Designing a nanobody against ComGF

How can a binder grip a surface made mostly of beta strands, where a run of acidic glutamates lies beside aromatic rings and small side chains? That is the chemical problem posed by this site on competence protein ComGF from Domibacillus aminovorans. Every structure and effect on binding here is a computer prediction, presumably a fair guess, but never a measurement.

Target sequence, possibly a single domain: MFMACAASFPLLYDAAYRIVEASKSEKNTEWEIFIVQLRNELHQSSNWHISGGKLNYGVEGSITSISQYEDKLRRQINGQGHEVMLQNVKKATFALEGGKLYIHVTFQDGEEEGTSLYPFNQASS

Starting nanobody: QVQLVESGGGSVQAGGSLRLSCAASGTTGRLLALGWFRQAPGKEREGVAALSSFGGSAYYADSVKGRFTVSLDNAKNTVYLQMNSLKPEDTALYYCAASDSFSRRRLYPENYEYWGQGTQVTVSA

A model of the two together, with the target as the first chain:
């Protein structure tokens, strides 16, 4: 039954349309990739702190910073570099509260995303 | 650990109003999304309203816009749903939900980690 329905021409067009609509939400997908990347790096990090609106942390003897530059969030190592982590940013804020890192981003189109991350330094116990 | 307790459900005639409350407790940090969901018999759970704790932005399903209002009392850690101009179609078990993240898919149940047990709303013709 489902193979016959899946082979019908209108159902194939509907499936293709849904795939195109899903790819049009690339900003949401870009956010999820950014958070996965950040979480993975923070897993090996220490000394999380916020100064000058930047998220700073230590990784393997270096100081890494995540900060807004124009319409992007960028990563720098020891104050050097321009690795773009997230695009179309209107406003990004970082906060440390109760041992959690809070990240909130408003995008240029007015949409917003936010999450909280735990430091993984307790795993060394 | 996080507990959400709904109250304020009941029976009302069409055109009437109800105010639901959801008290949150046991939090170790800031909940970033707070939402109301509902499930009628034989139907899937659907999003009704959601609120971002960062900006207080409120989001609504099209079927309730203009009739329902979500709000947050930060001092009491309580979210409210004011339901006006109720219709028989609004009859459902209403759930409070919360999340450690906020996204554009804010009315999707899968984006919420914490759930209450629900409060019944019945609207008679």
């Amino acid at each position: 039954m489902f193979m016959a329905c899946a082979a019908s021409f209108p159902l194939l067009y509907d499936a293709a349309y849904r795939i195109v609509e899903a790819s049009k939400s690339e900003k949401n997908t870009e956010w999820e990739i950014f958070i996965v990347q950040l979480r993975n790096e923070l897993h090996q990090s220490s000394n999380w702190h916020i100064s000058g609106g930047k998220l700073n942390y230590g990784v393997e003897g270096s100081i890494t910073s995540i900060s807004q530059y124009e319409d992007k969030l960028r990563r720098q190592i020891n104050g050097q570099g321009h690795e773009v982590m997230l695009q179309n940013v209107k406003k990004a804020t970082f906060a440390l509260e109760g041992g959690k890192l809070y990240i909130h981003v408003t995008f240029q189109d007015g949409e917003e995303e936010g999450t909280s991350l735990y430091p993984f330094n307790q795993a060394s116990s | 650990q996080v507990q959400l307790v709904e109250s304020g459900g009941g029976s009302v005639q069409a055109g009437g109003s109800l105010r639901l409350s959801c008290a949150a407790s046991g939090t170790t940090g800031r909940l970033l999304a707070l939402g109301w969901f509902r499930q009628a018999p034989g139907k899937e759970r659907e999003g009704v309203a959601a609120l971002s704790s960062f900006g207080g932005s409120a989001y609504y399903a099209d079927s309730v816009k203009g009739r329902f209002t979500v709000s947050l009392d930060n001092a009491k850690n309580t979210v409210y749903l004011q339901m006006n101009s109720l219709k028989p179609e609004d009859t459902a078990l209403y759930y409070c939900a919360a999340s450690d993240s906020f996204s554009r898919r804010r009315l999707y149940p899968e984006n919420y980690e914490y759930w209450g047990q629900g409060t019944q709303v019945t609207v008679s013709a």

Residues are numbered sequentially along each chain, without an antibody numbering scheme. Every replacement is in the binder, and each round is compared with the baseline, the best design so far.

Problem 1. Binder S103, in CDR3, only grazes target E112 and E113. What does S103K do?

Solution. Predicted binding is essentially unchanged, and the baseline stays. The lysine also just grazes the glutamates, so its charge apparently finds no partner.

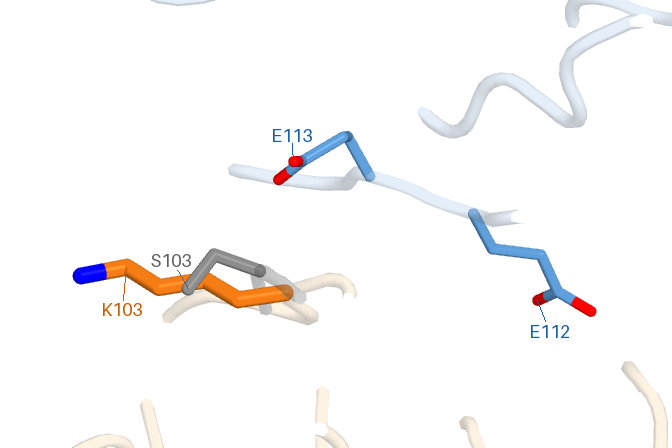
S103K near target E112 and E113, with the old side chain gray, the new one orange and target residues blue. Here and below, any dashes link polar atoms that lie close in one sampled model; only those that persist from model to model count as bonds in the text.

Problem 2. Binder S101, in CDR3, rests against target T115. How does S101N fare?

Solution. It ranks higher and becomes the baseline. The longer amide side chain hydrogen-bonds to T115, which probably helps, and binder F54 gains contact with target T93.

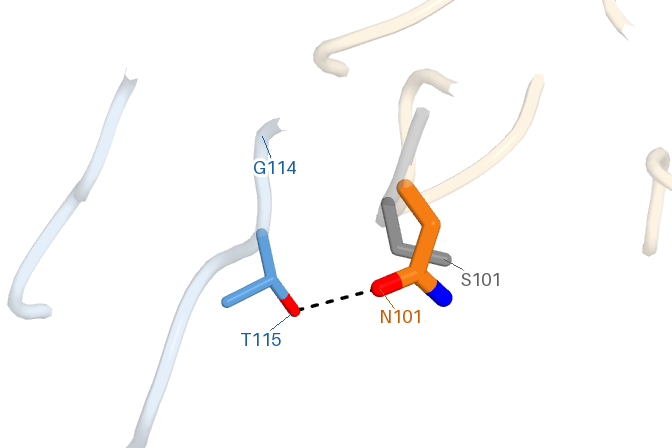
S101N beside target G114 and T115.

Problem 3. Binder Y59, in CDR2, hydrogen-bonds to target E112, while R106, in CDR3, forms a salt bridge with target E111. What follows from Y59F with R106W?

Solution. Predicted binding is sharply reduced, and the pair is dropped. The variant cannot be placed reliably on the target. Both replacements remove a glutamate's polar partner, but their effects cannot be separated here.

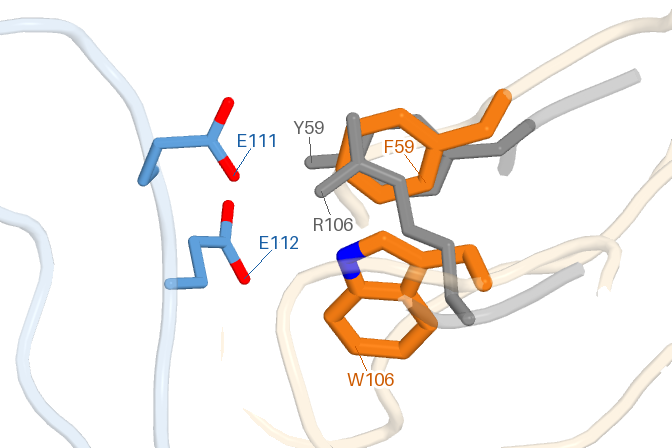
R106W and Y59F with target E111 and E112.

Problem 4. What if R106E alone alters the binder's salt-bridge partner for target E111?

Solution. The design ranks far lower, with no dependable binding position, and is discarded. Reversing the charge likely turns attraction into repulsion.

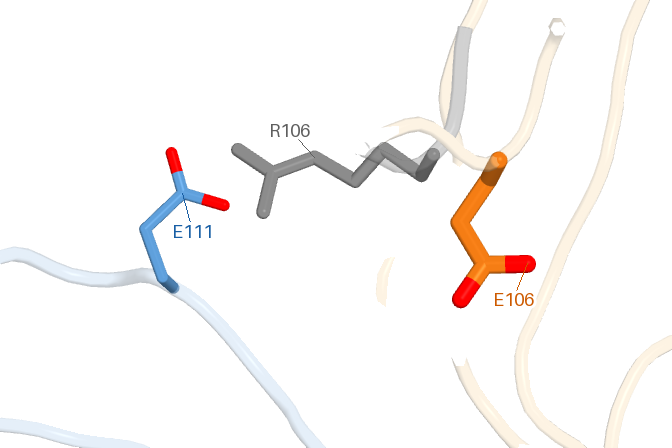
R106E with target E111.

Problem 5. In CDR3, binder D100 forms a salt bridge with target K100 and a backbone hydrogen bond with target S116. Binder F102 lies against target E112 and pairs its backbone with target G114. How do D100S and F102Y fare together?

Solution. They rank far lower and are not kept. The complex becomes uncertain. The lost charge, the added ring hydroxyl or both could be responsible.

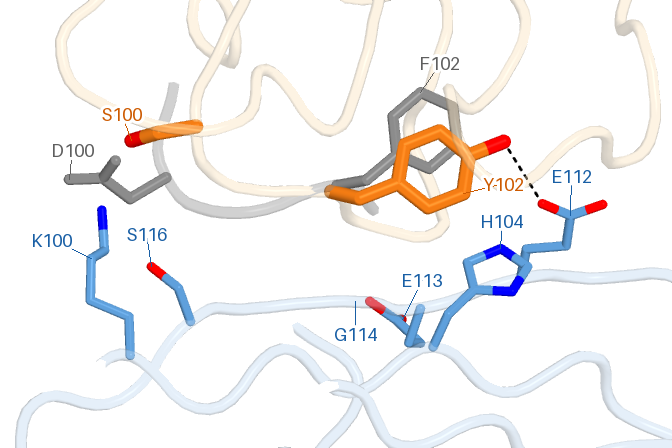
F102Y and D100S with target K100, H104, E112, E113, G114 and S116.

Problem 6. Binder L32, in CDR1, nestles against target Y102, G114 and T115. What does L32D do?

Solution. Predicted binding is greatly reduced, so leucine stays. No trustworthy arrangement emerges, plausibly because a short, charged side chain cannot supply leucine's nonpolar contact.

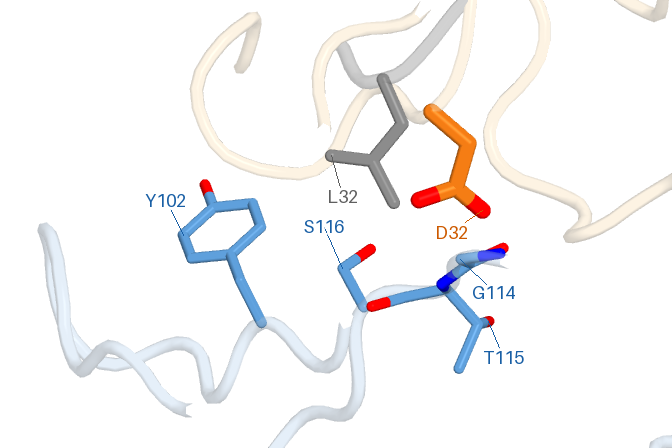
L32D, laid onto the earlier design's pose, with target Y102, G114, T115 and S116.

Problem 7. Binder Y59 donates a hydrogen bond to target E112. What happens with Y59R?

Solution. It ranks lower and is set aside, with its placement in doubt. Opposite charge alone seems insufficient, perhaps because flexible arginine cannot reproduce tyrosine's geometry.

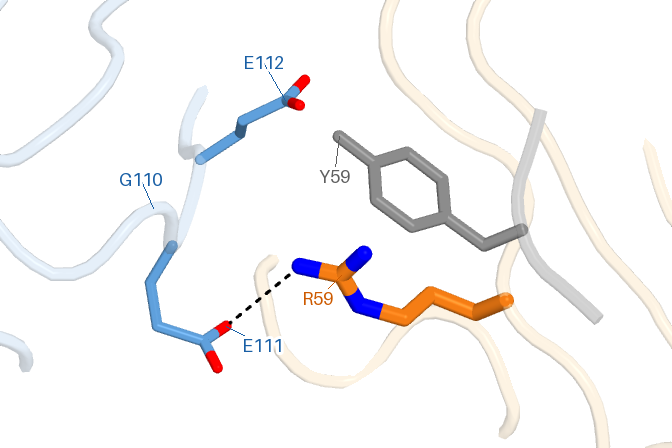
Y59R with target G110, E111 and E112.

Problem 8. Binder G55, in CDR2, makes only slight contact with target H104. What is the effect of G55S?

Solution. Predicted binding is improved, giving a new baseline. Serine hydrogen-bonds to target E112, probably helping by adding a donor where glycine has no side chain.

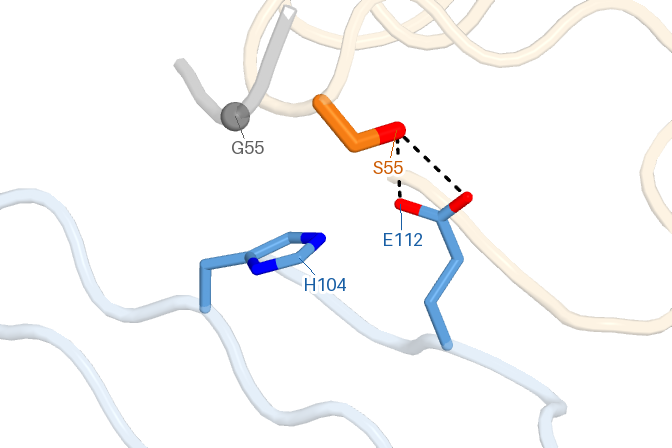
G55S beside target H104 and E112.

Problem 9. Binder F54, in CDR2, leans on target T93 and H104. Binder D100 pairs its backbone with target S116, and N101 hydrogen-bonds to target T115. What do F54W, D100E and N101S do together?

Solution. The trio ranks higher and is carried forward. W54 hydrogen-bonds to T93 and covers target Y102 and H104, while binder E100 forms a salt bridge with target K100. The restored S101 both touches and hydrogen-bonds to T115, so that bond does not require asparagine. Tryptophan's larger ring and NH group may help, but no replacement can be credited individually.

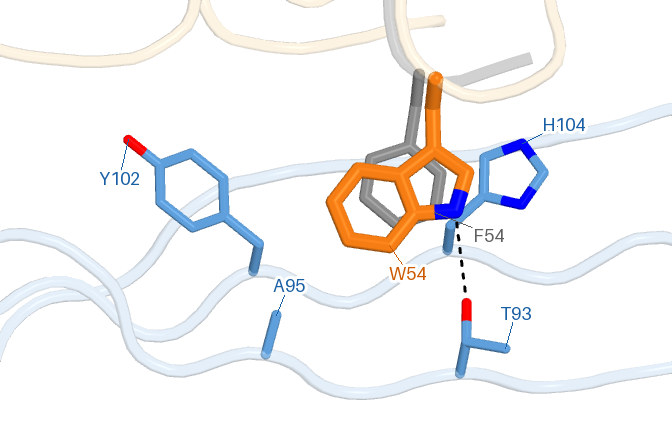
F54W with target T93, A95, Y102 and H104.

Problem 10. Binder Y59 now both lies against target E112 and hydrogen-bonds to it. How does Y59F fare alone?

Solution. Predicted binding is reduced, and tyrosine remains. Phenylalanine scarcely reaches E112, and binder W54 loses its hydrogen bond to target T93. Although binder S57 gains a bond to E112, the tyrosine hydroxyl appears to matter.

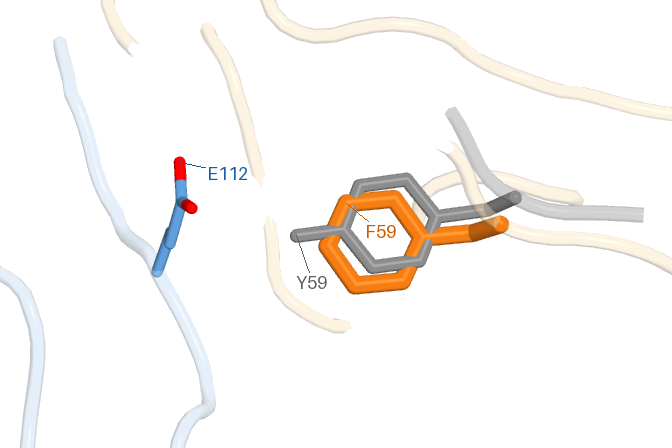
Y59F beside target E112.

Problem 11. Binder S52, in CDR2, hydrogen-bonds to target E112, while Y108, in CDR3, has no lasting target contact. What comes of S52D with Y108R?

Solution. This pair ranks higher and joins the baseline. D52 hydrogen-bonds to target H104 and sits against E112 despite their like charges, and binder S57 gains a bond to E112. The new bonds may outweigh the repulsion. R108 makes no lasting contact either, but an indirect contribution cannot be excluded.

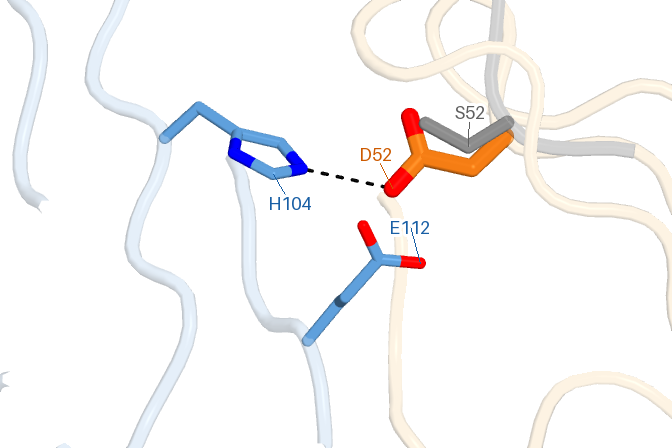
S52D with target H104 and E112.

Problem 12. Binder F102 rests on target E112 and shares a backbone hydrogen bond with target G114. What does F102L do?

Solution. It ranks far lower and is dropped. Leucine keeps the backbone bond and touches target E112, E113 and G114, and new salt bridges appear elsewhere. However, binder L32, D52 and S101 lose close contact with target Y102, E112 and T115, respectively. Phenylalanine's shape may keep these neighbors seated.

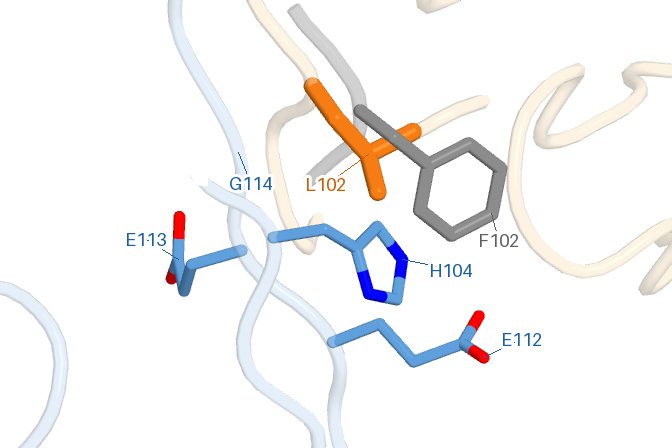
F102L with target H104, E112, E113 and G114.

Problem 13. Binder G29, in CDR1, brushes target K100 and Y102. Binder S57, in CDR2, hydrogen-bonds to target E112, and S101 to target T115. What results from G29V, S57P and S101T?

Solution. Predicted binding is heavily reduced, leaving the baseline as it is. No reliable complex is predicted. Proline removes a donor and the branched side chains could crowd their loops, but the cause is unresolved.

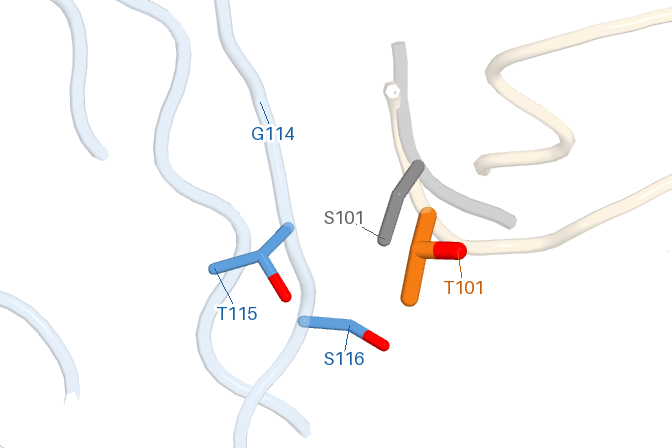
S101T with target G114, T115 and S116.

Problem 14. Binder L32 still contacts target Y102, G114 and T115. How does L32V compare?

Solution. Valine ranks far lower and is rejected, with no clear position on the target. Since aspartate also fares poorly, this spot seems to need leucine's reach and shape as well as its nonpolar character.

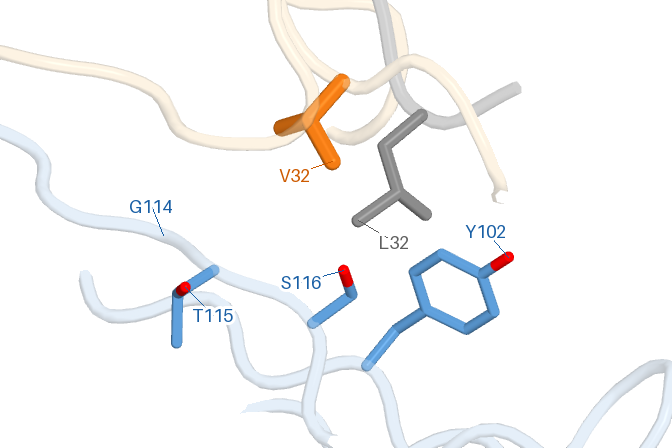
L32V with target Y102, G114, T115 and S116.

Problem 15. Binder R30, in CDR1, forms a salt bridge with target E97, lies along target Y102 and hydrogen-bonds to it through the backbone. Binder S55 hydrogen-bonds to target E112. What do R30K and S55N do?

Solution. Predicted binding is strongly reduced, and neither is kept. The binder's placement becomes uncertain. Both replacements preserve general chemistry but alter shape, and either could be responsible.

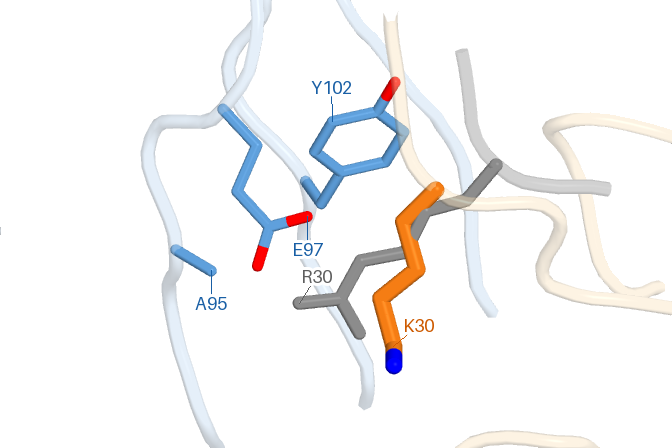
R30K with target A95, E97 and Y102.

Problem 16. Binder Y59 still hydrogen-bonds to target E112, now with different CDR2 neighbors. How does Y59R fare in this setting?

Solution. It ranks far lower, so tyrosine stays. R59 forms a salt bridge with target E111, while binder R106 switches from E111 to E112, and binder D52 loses close contact with E112. This reshuffling apparently cannot replace tyrosine's well-placed hydroxyl.

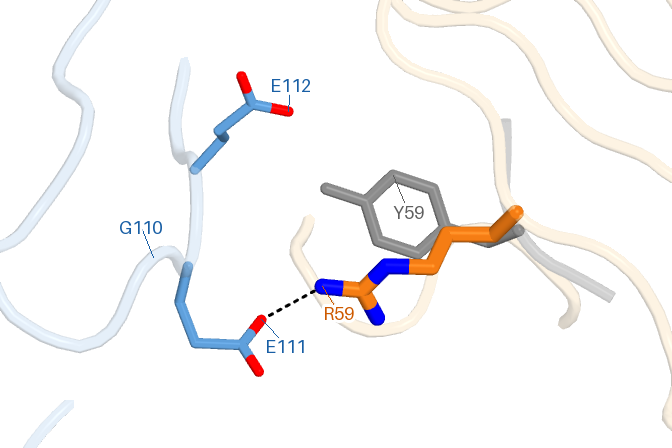
Y59R with target G110, E111 and E112.

Problem 17. Binder F102 contacts target E112 and pairs with the backbone of target G114. What does F102Y do alone?

Solution. Predicted binding is much reduced, and phenylalanine is retained. Tyrosine keeps both interactions, but binder L32 and D52 loosen from target Y102 and E112, as with F102L. The hydroxyl may disturb a close fit, though the contacts do not fully explain so large a drop.

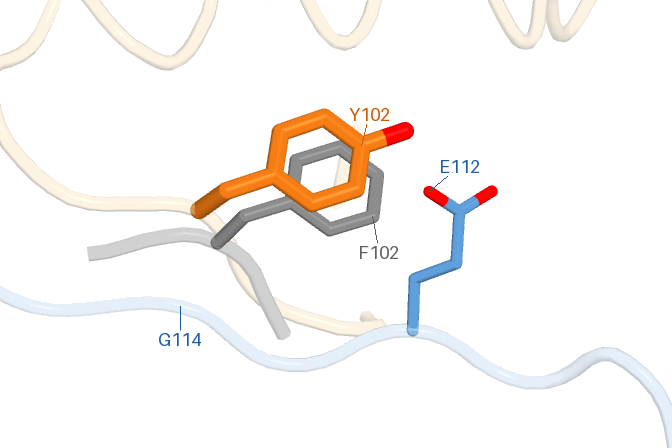
F102Y with target E112 and G114.

The best design comes from round 11 and carries S52D, F54W, G55S, D100E and Y108R, with position 101 back to serine. It ranks far higher than the start, and its interface is predicted with confidence.

Final nanobody: QVQLVESGGGSVQAGGSLRLSCAASGTTGRLLALGWFRQAPGKEREGVAALDSWSGSAYYADSVKGRFTVSLDNAKNTVYLQMNSLKPEDTALYYCAASESFSRRRLRPENYEYWGQGTQVTVSA

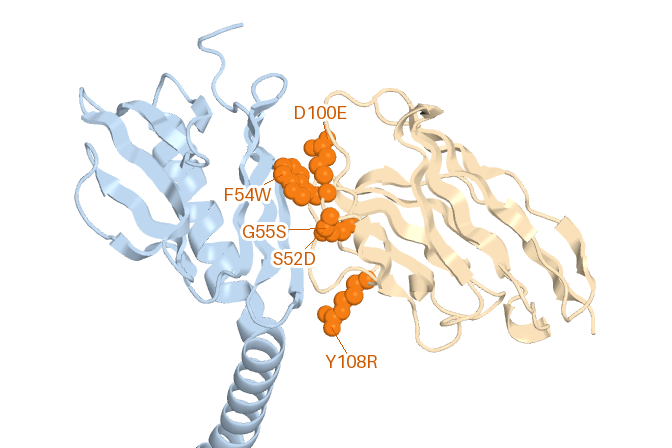
The final complex, with the target pale blue, the binder pale orange and side chains that differ from the start as orange spheres.

What does this target want? The predictions favor hydroxyl donors around target E112, supplied by binder S55, S57 and Y59, with D52 bonding to target H104. They favor arginines facing the other acidic residues: binder R30 at target E97, R104 at target D109 and E113, and R106 at target E111.

Close fit matters too. The favored design lays binder W54 across target T93, A95, Y102 and H104, sets L32 against target Y102, G114 and T115, and places a small polar side chain at binder position 101 beside T115. Binder F102 and R104 pair their backbones with target G114 and E112, respectively.

The predictions argue against shortening binder L32, exchanging F102 for leucine or tyrosine, removing the Y59 hydroxyl or making position 106 acidic. Extra positive charge alone is not enough on this acidic surface: it changes little at binder position 103 and reduces predicted binding at position 59.